A Computed Minibinder Series Against a C39 Family Peptidase from a Chloroflexota Bacterium

The most distinctive residue of this site is a tryptophan in a target loop, followed directly by proline, tyrosine and proline: a broad aromatic surface with rigid neighbors. The target is a C39 family peptidase from a Chloroflexota bacterium, and the chain studied may be one domain of it. The binder is a minibinder of 64 residues. Both the structures and the outcomes described here were computed, with each predicted complex judged at its interface, and none was measured.

Target sequence: MPSTIRLPHRQQEFDYSCLPACARMILAAFGREVPEAELRQLLKTRASVGTHTLHFRNLDAVGFEADWPYPSTLNDVRDHVERGLPVVVFLWTGALKHWPETAGVDYLHTAVAVGFTDDGILLHDPKFLDGPTEIPLEDFLEAWRLADHLIALIRLHK

Starting binder sequence: MSEEEKYLREVLKKQQDLQLEKLREKYGDEKIDKFIAWLKEQGILDGGMPIPNIEELLEEFEKQ

The predicted pose of the binder on its target:
């Protein structure tokens, strides 16, 4: 029976702040509670624009090993989660069926994968007040494929 | 620039281009051409990535 990573959920404070919110949740799981505003500043988040994913490695300055996102495989994500390492996953919003219908234009969103079930994946999606949320595996795979299978990892430095 | 960085920049730029094409379909080429010029003046497109609140930025542009 696969274990689920216990991650404190933190809702994104702005529609453009999903990546800082994901970082906040993962850092909190490592015992470092950092306000999202500080993470937005560190990651150079711009209002209404978001966070350029190349800035994700800036977390190195506060004692965490992070690199820019890269393409992965489902087996690698399973392996990370099984080892207790949360995985930031990038999702094309046009394929996110668990989101309310929106009139907006599609973009890249981020969430934190923390577990798998028989038929789905458990995500801390910072769009929502609470988490994790289970979504069907096929829905995740489509949104993830349209985001080029990008993931990012955060580890303790040293 | 590393090959990994180059790859990521290319993926994100393609996704930005797809987002902008969707805007052209929704709002028309003439308006979006002017909006893109305005975004470039703001330094917003330099990063080469899709923008979560792009329609809010369009509303801001239209108030100019």
């Amino acid at each position: 029976m696969p274990s689920t990573i216990r991650l404190p959920h933190r809702q994104q404070e702005f529609d453009y702040s999903c990546l800082p919110a994901c970082a906040r949740m993962i850092l909190a799981a490592f015992g470092r509670e950092v306000p999202e505003a500080e993470l937005r500043q560190l990651l150079k988040t711009r209002a209404s624009v978001g966070t350029h994913t190349l800035h994700f490695r800036n977390l190195d300055a506060v004692g965490f090993e992070a690199d820019w996102p890269y393409p992965s495989t489902l087996n690698d994500v399973r392996d990370h989660v099984e080892r207790g390492l949360p995985v930031v996953v990038f999702l094309w919003t046009g394929a996110l069926k668990h989101w309310p219908e929106t009139a907006g234009v599609d973009y890249l969103h981020t969430a934190v994968a923390v577990g798998f079930t028989d038929d789905g994946i458990l995500l801390h999606d910072p769009k929502f007040l609470d988490g994790p949320t289970e979504i069907p595996l096929e829905d995740f795979l489509e949104a993830w494929r349209l985001a080029d299978h990008l993931i990012a990892l955060i580890r303790l430095h040293k | 620039m590393s090959e990994e960085e180059k790859y990521l920049r290319e993926v994100l730029k393609k996704q930005q281009d797809l987002q902008l094409e969707k805007l052209r379909e929704k709002y028309g080429d003439e308006k979006i051409d002017k909006f893109i010029a305005w975004l470039k003046e703001q330094g917003i497109l330099d990063g080469g990535m899709p923008i979560p609140n792009i329609e809010e930025l369009l509303e801001e542009f239209e108030k100019q």

The tryptophan is target Trp68. In the starting model, binder helix 1 ran past it, with Glu4, Glu5 and Leu8 touching it. Further along, the same helix met target Trp92 and Leu108 through Gln15, and target Val105 and Asp106 through Gln19. The binder loop from Gly43 to Asn53 lay along the target loop from Arg46 to His52, and helix 3 reached target Val105 and Ser48. In each trial, substitutions were made in the best design so far, called the parent sequence.

In the first trial, the Gln19Asn + Lys26Gln variant was predicted to hold the target more weakly, and the parent sequence was kept. Gln19 had rested on target Val105 while its side chain hydrogen-bonded to the backbone of Asp106, and the Lys26 side chain had bonded to the backbone of Ala103. The variant gave no dependable pose, so its new contacts are unknown. Asparagine is shorter than glutamine, which may have put the Asp106 bond out of reach.

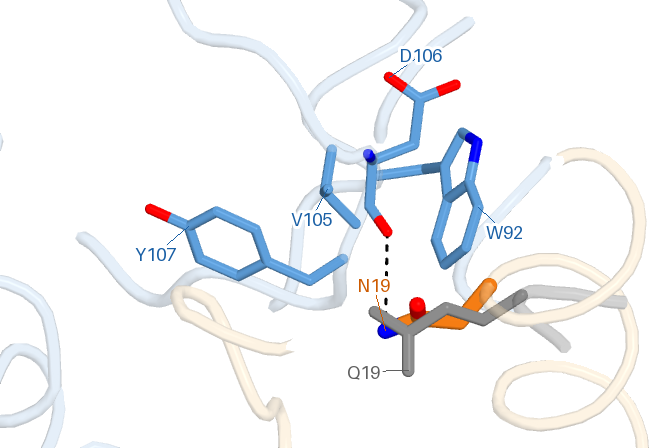
Close-up of Gln19Asn, with the old side chain in gray, the new one in orange, and target residues Trp92, Val105, Asp106 and Tyr107 in blue. Only one of the repeated predictions is pictured each time, with dashes for its possible hydrogen bonds; only those that persist from model to model count as bonds in the text.

For trial 2, our calculations indicated that Leu8Gln + Asn53Gly disfavored complex formation with the target, so neither substitution was carried forward. Leu8 had sat among target Leu54, Trp68, Pro69 and Leu150. Asn53 had touched Tyr16 and Ser48 and shared a backbone-to-backbone hydrogen bond with Ser48. No reliable pose came from the variant, but a polar glutamine is probably a poor match for so greasy a pocket.

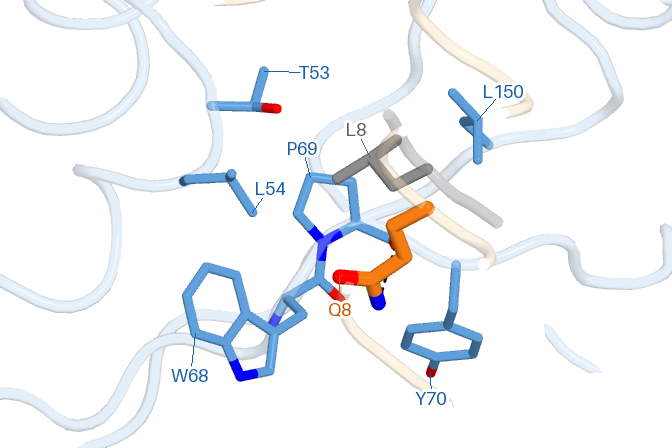
Close-up of Leu8Gln beside target residues Thr53, Leu54, Trp68, Pro69, Tyr70 and Leu150.

The comment attached to Glu5Gln + Leu8Ile in trial 3 was that the pair seemed, by prediction, to hurt binding badly. The parent sequence stood. Glu5 had lain against target Leu54 and Trp68, next to the Leu8 pocket. Isoleucine is as greasy as leucine, so lost greasiness cannot be the reason, and without a trustworthy pose the contacts leave the large drop unexplained.

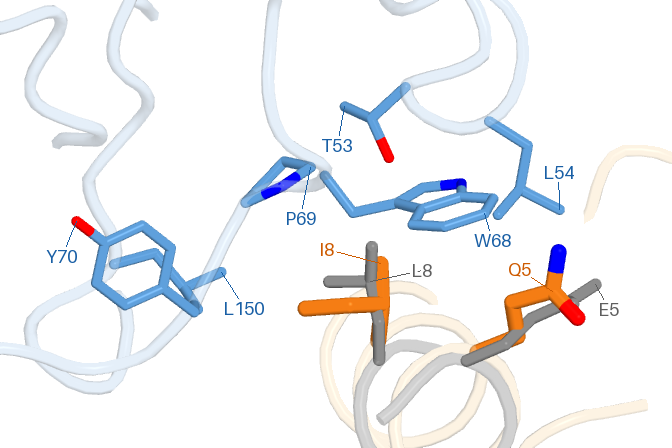
Close-up of Leu8Ile and Glu5Gln with target residues Thr53, Leu54, Trp68, Pro69, Tyr70 and Leu150.

When Leu8Phe + Met49Lys was introduced into the parent sequence in trial 4, predicted binding to the target was greatly weakened, and the change was dropped. Met49 had touched target Val49, Gly50, Thr51 and His52. The pose was again too uncertain to read. Phenylalanine is bulkier than leucine and may have crowded the pocket, while lysine put a charge where a greasy side chain had been; the trial cannot separate the two.

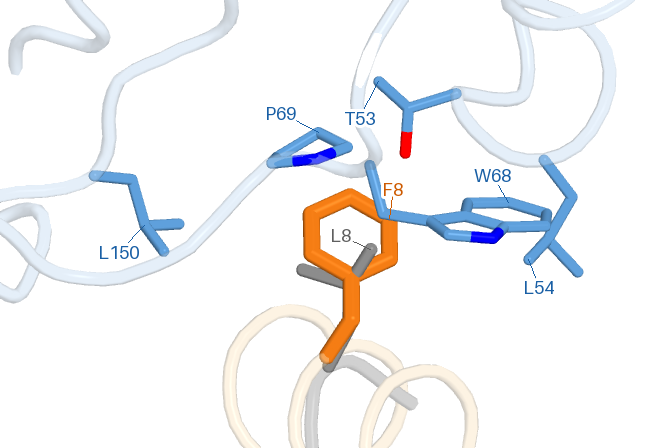
Close-up of Leu8Phe with target residues Thr53, Leu54, Trp68, Pro69 and Leu150.

In the model for trial 5, Glu5Leu + Glu55Arg rendered the binder less sticky toward the target, and the parent sequence was unchanged. Glu5 had touched target Leu54 and Trp68; Glu55, on helix 3, had touched Val105. A greasy leucine beside Leu54 and Trp68 looks reasonable on paper, yet the pair ranked lower. With no dependable pose, the contacts do not say which substitution was responsible.

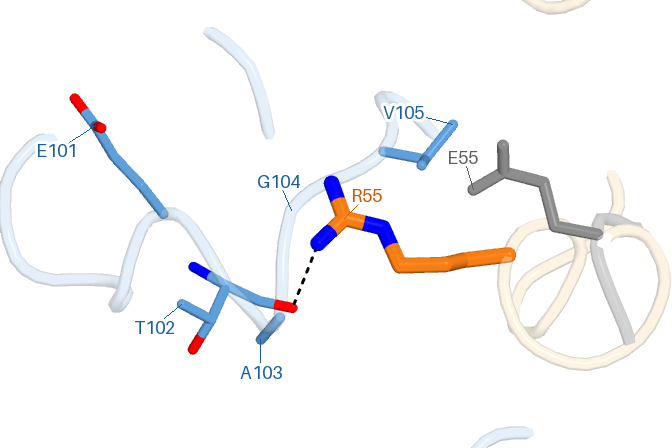
Close-up of Glu55Arg near target residues Glu101, Thr102, Ala103, Gly104 and Val105.

In the Gln15Leu + Gly48Ser variant of trial 6, the binder's hold on the target was predicted to be stronger, and both substitutions entered the parent sequence. Gln15 had touched target Trp92 and Leu108, and its side chain had bonded to the backbone of Leu146. Leu15 gave up that bond but kept both greasy neighbors, which probably suit it better. Ser48 gained contact with His52, where Gly48 had had none. The gain belongs to the pair, since neither change was tested alone.

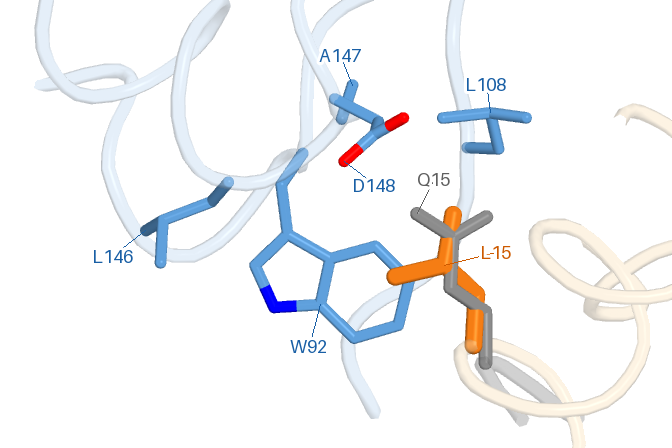
Close-up of Gln15Leu with target residues Trp92, Leu108, Leu146, Ala147 and Asp148.

Our calculations indicated that Ser48His + Pro52Leu, in trial 7, was roughly neutral toward complex formation with the target; the parent sequence was retained. His48 lost the contact with target His52. Leu52 kept Tyr16 and Tyr107, added Val49 and Gly50, and formed a backbone-to-backbone hydrogen bond with Val49. Meanwhile Pro50 lost Tyr107 and Leu108, and Gly43 lost its backbone bond to Arg46. These gains and losses may simply have offset each other.

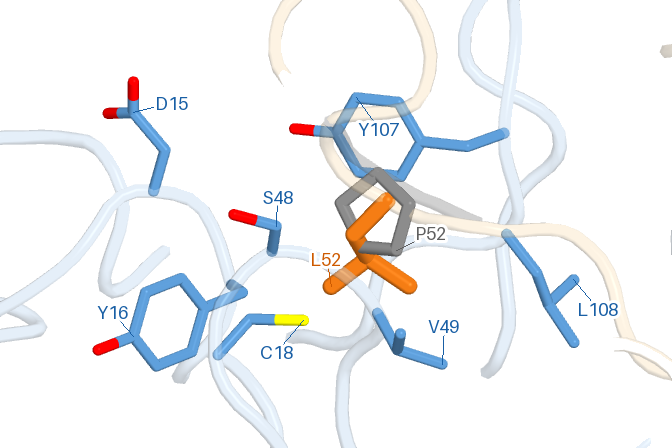
Close-up of Pro52Leu with target residues Asp15, Tyr16, Cys18, Ser48, Val49, Tyr107 and Leu108.

The comment attached to Glu5Met + Val11Lys in trial 8 was that it seemed, by prediction, to hurt binding, and it was not kept. Met5 touched target Leu54 and Trp68, just as Glu5 had. Lys11 stayed beside Asp148, as Val11 had; opposite charges there might have been expected to help. Elsewhere, Leu23 lost Val105 and Ser48 lost His52. Those losses may have contributed, but the contacts do not settle the matter.

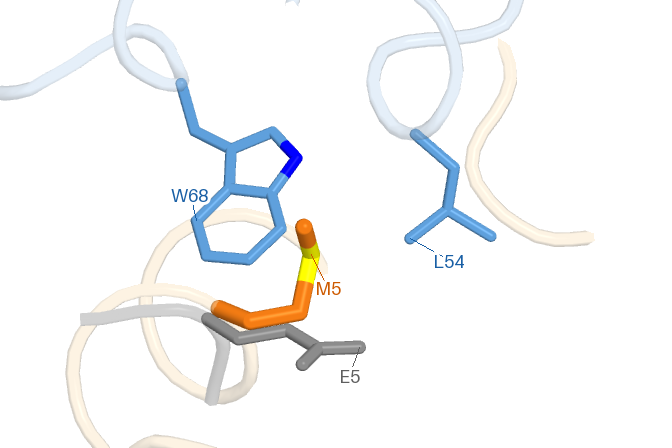
Close-up of Glu5Met with target residues Leu54 and Trp68.

When Leu8Arg + Leu15Val was introduced into the parent sequence in trial 9, predicted binding to the target was greatly weakened, and the parent sequence remained in place. Arg8 formed a salt bridge with target Asp67, bonded to the backbone of Trp68 and touched Trp68 and Tyr70, but it left Pro69 and Leu150. Val15 kept Leu108 and gained Ala147 but lost Trp92. The new polar contacts apparently did not repay the lost greasy ones, though the two substitutions cannot be judged separately.

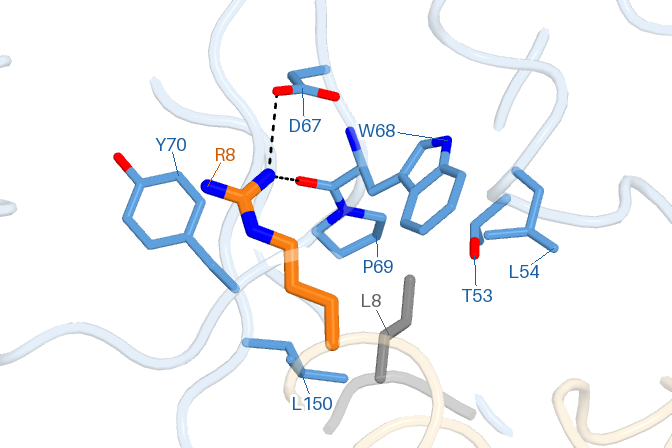
Close-up of Leu8Arg with target residues Thr53, Leu54, Asp67, Trp68, Pro69, Tyr70 and Leu150.

In the model for trial 10, Leu15Val + Gln19Glu rendered the binder far less sticky toward the target, and both were discarded. Leu15 had touched target Trp92 and Leu108, and Gln19 had held Val105 and the backbone of Asp106. The resulting pose could not be relied on. A likely contributor is charge: glutamate brings a negative side chain close to the negative Asp106. The smaller valine may also have played a part.

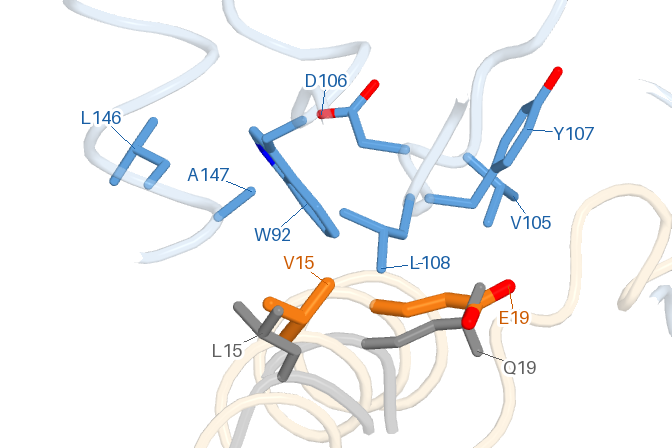
Close-up of Gln19Glu and Leu15Val with target residues Trp92, Val105, Asp106, Tyr107, Leu108, Leu146 and Ala147.

In the Pro50Leu + Leu57Ser variant of trial 11, the binder's hold on the target was predicted to be weaker, so the parent sequence carried on. Pro50 had touched target Trp92, Tyr107 and Leu108; Leu50 kept only Leu108. Ser57 exchanged Leu57's contact with Ser48 for a side-chain hydrogen bond to that residue's backbone, while the neighboring Asn53 lost its hold on Ser48. The lost aromatic contacts around position 50 may account for some of the drop.

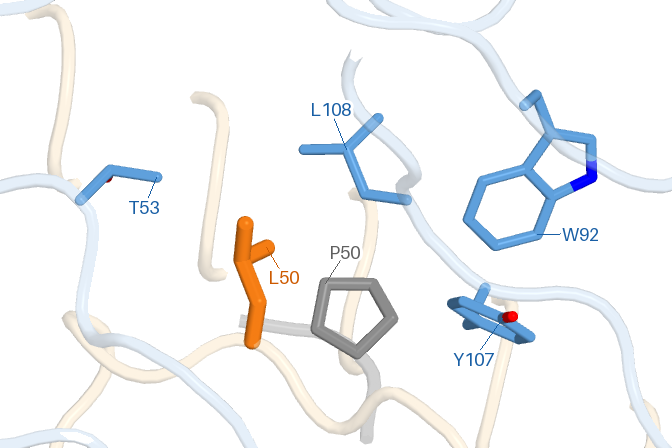
Close-up of Pro50Leu with target residues Thr53, Trp92, Tyr107 and Leu108.

For trial 12, our calculations indicated that Leu12Phe + Ile51Asn favored complex formation with the target, and both joined the parent sequence. Leu12 had only grazed target Thr53 and Leu108; the larger Phe12 made firm contact with both. Asn51 kept Ile51's contact with Val49 and added side-chain hydrogen bonds to the backbone of Ser48 and Val49. Asp46 also gained a salt bridge with Arg46. Better filling by an aromatic ring and new polar bonds both fit the result, but the trial does not apportion credit.

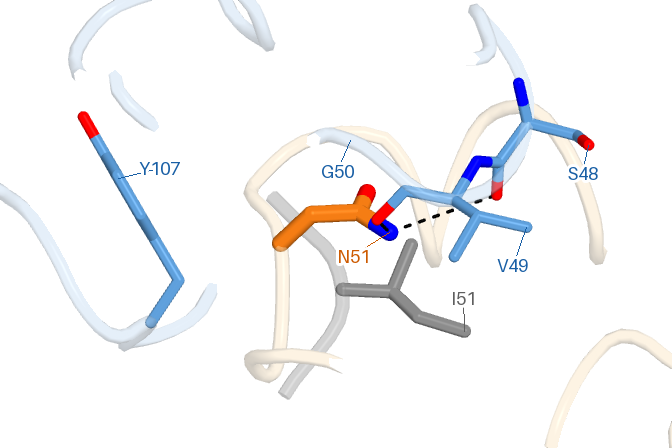
Close-up of Ile51Asn with target residues Ser48, Val49, Gly50 and Tyr107.

The comment attached to Glu4Trp + Tyr7Lys in trial 13 was that it seemed, by prediction, to hurt binding; the parent sequence was left alone. Trp4 moved from target Trp68 to Tyr70 and Pro71. Tyr7 had touched Pro71 and Leu150 and hydrogen-bonded to Asp148, whereas Lys7 made no steady contact. Binder Lys22 picked up a salt bridge with Asp106, but Asp46 lost the one with Arg46. Losing the tyrosine's mixed greasy and polar contacts is a plausible cause.

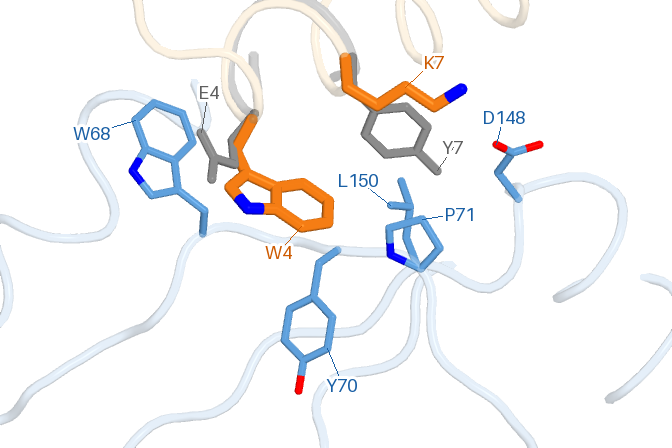
Close-up of Glu4Trp and Tyr7Lys with target residues Trp68, Tyr70, Pro71, Asp148 and Leu150.

When Leu8Asn + Leu15Lys was introduced into the parent sequence in trial 14, predicted binding to the target was greatly weakened, and neither was adopted. Leu8 had rested on target Trp68, Pro69 and Leu150, and Leu15 on Trp92 and Leu108. No pose was firm enough to show what replaced those contacts. Putting a polar side chain and a charged one against greasy surfaces probably carried a cost.

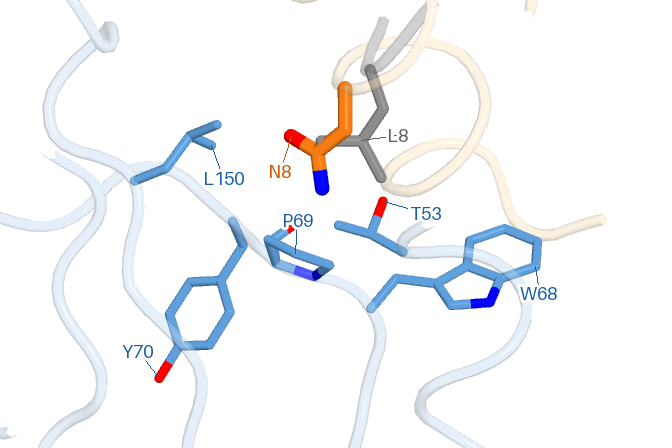
Close-up of Leu8Asn, the variant laid onto the earlier design's pose, with target residues Thr53, Trp68, Pro69, Tyr70 and Leu150.

In the model for trial 15, Glu5Met + Gly47Leu rendered the binder about as sticky toward the target as before, and the parent sequence was kept. Met5 again touched target Leu54 and Trp68. Leu47 had no steady contact, and the backbone hydrogen bond from Gly47 to His52 was gone. Asn51 gained a side-chain bond to the backbone of Ala47 but lost its contact with Val49, and Asp46 lost its salt bridge with Arg46. Why these losses cost so little is not clear from the contacts.

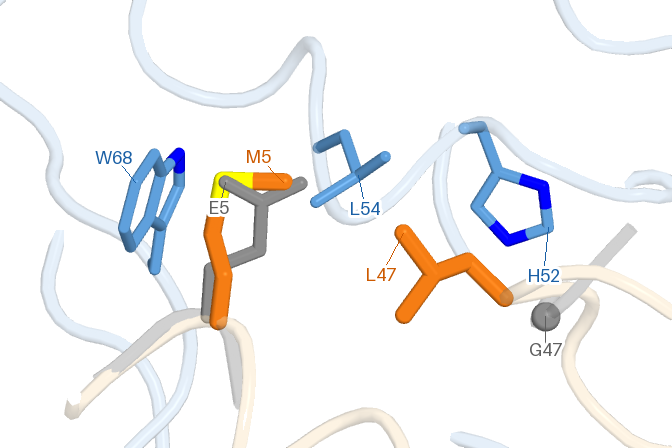
Close-up of Glu5Met and Gly47Leu with target residues His52, Leu54 and Trp68.

In the Asp46Tyr + Pro52Trp variant of trial 16, the binder's hold on the target was predicted to be weaker, and the parent sequence did not change. Asp46 had formed a salt bridge with target Arg46 and a backbone hydrogen bond to His52; Tyr46 had no steady contact. Trp52 left Asp15, Tyr16 and Tyr107 for Ser48 and Val49. Replacing a negative side chain that faced a positive one is a probable part of the loss.

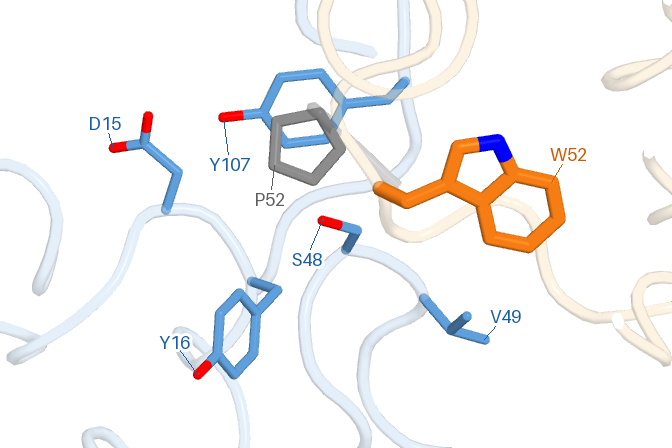
Close-up of Pro52Trp with target residues Asp15, Tyr16, Ser48, Val49 and Tyr107.

For trial 17, our calculations indicated that Arg9Tyr + Lys22Gln favored complex formation with the target, and both were carried forward. Arg9 had only brushed target His52 and Leu54, and Tyr9 made no steady contact. Lys22 had been at the edge of Asp106; Gln22 touched it and hydrogen-bonded to both its side chain and its backbone. Those bonds are the likeliest source of the gain, although Tyr9 was never tested apart from them.

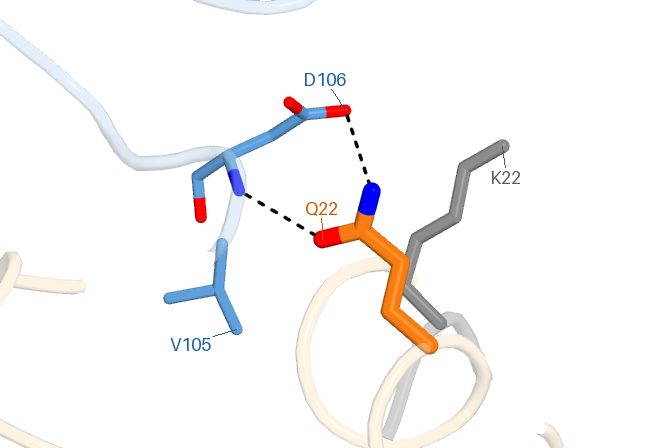
Close-up of Lys22Gln with target residues Val105 and Asp106.

The comment attached to Met49Tyr + Glu55Lys in trial 18 was that it seemed, by prediction, to hurt binding, and the parent sequence stood. Met49 had touched target Thr53, Phe90 and Leu108 and shared a backbone-to-backbone hydrogen bond with Thr51. Tyr49 kept Thr53 and touched Thr51, but lost Phe90, Leu108 and that bond. Lys55 gave up Val105 for slight contact with Ala103 and Gly104. The lost greasy contacts at both positions may explain the result.

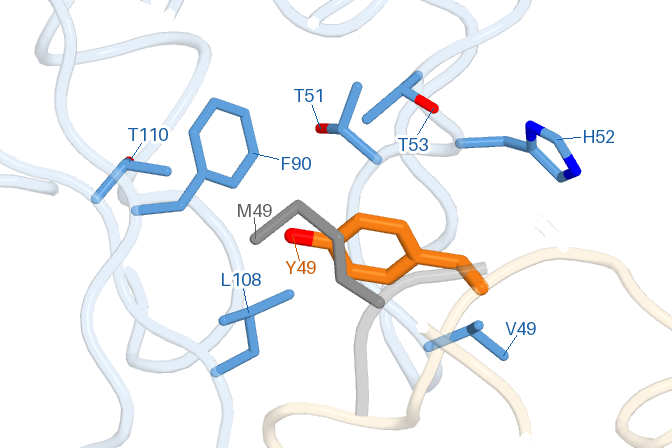
Close-up of Met49Tyr with target residues Val49, Thr51, His52, Thr53, Phe90, Leu108 and Thr110.

The overall best was therefore the parent sequence from trial 17, which carries Arg9Tyr, Leu12Phe, Gln15Leu, Lys22Gln, Gly48Ser and Ile51Asn. It was predicted to be far better than the starting design, with a confidently modelled interface.

Final binder sequence: MSEEEKYLYEVFKKLQDLQLEQLREKYGDEKIDKFIAWLKEQGILDGSMPNPNIEELLEEFEKQ

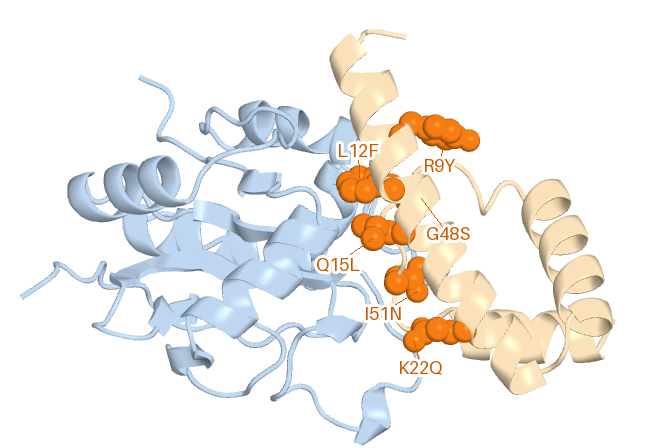
The whole final complex, with the target in pale blue, the binder in pale orange, and the side chains that differ from the start shown as orange spheres.

Taken together, the predictions favor a binder whose first helix is greasy where it meets target Trp68, Trp92, Leu108 and Leu150. Position 8 favors leucine: glutamine, asparagine, arginine, isoleucine and phenylalanine all appeared in lower-ranked pairs, so greasiness alone is not enough. Position 15 also favors leucine, with valine and lysine found only in pairs that fell far behind. Phenylalanine at 12 came with a gain, and tyrosine at 7 offers both greasy contact and a hydrogen bond to Asp148. Position 5 is more tolerant, since methionine there was neutral in one pair.

Near target Asp106, the predictions favor neutral side chains that can hydrogen-bond: glutamine at 19 and, with less certainty, at 22. Glutamate at 19 is best avoided. In the loop, they favor aspartate at 46 facing Arg46, methionine at 49, proline at 50 and asparagine at 51. Proline at 52 did better than tryptophan, while leucine there was neutral alongside another change. On helix 3, arginine and lysine at 55 both came in weaker pairs, which argues mildly for keeping glutamate. Because every trial changed two residues at once, these are preferences to test one at a time.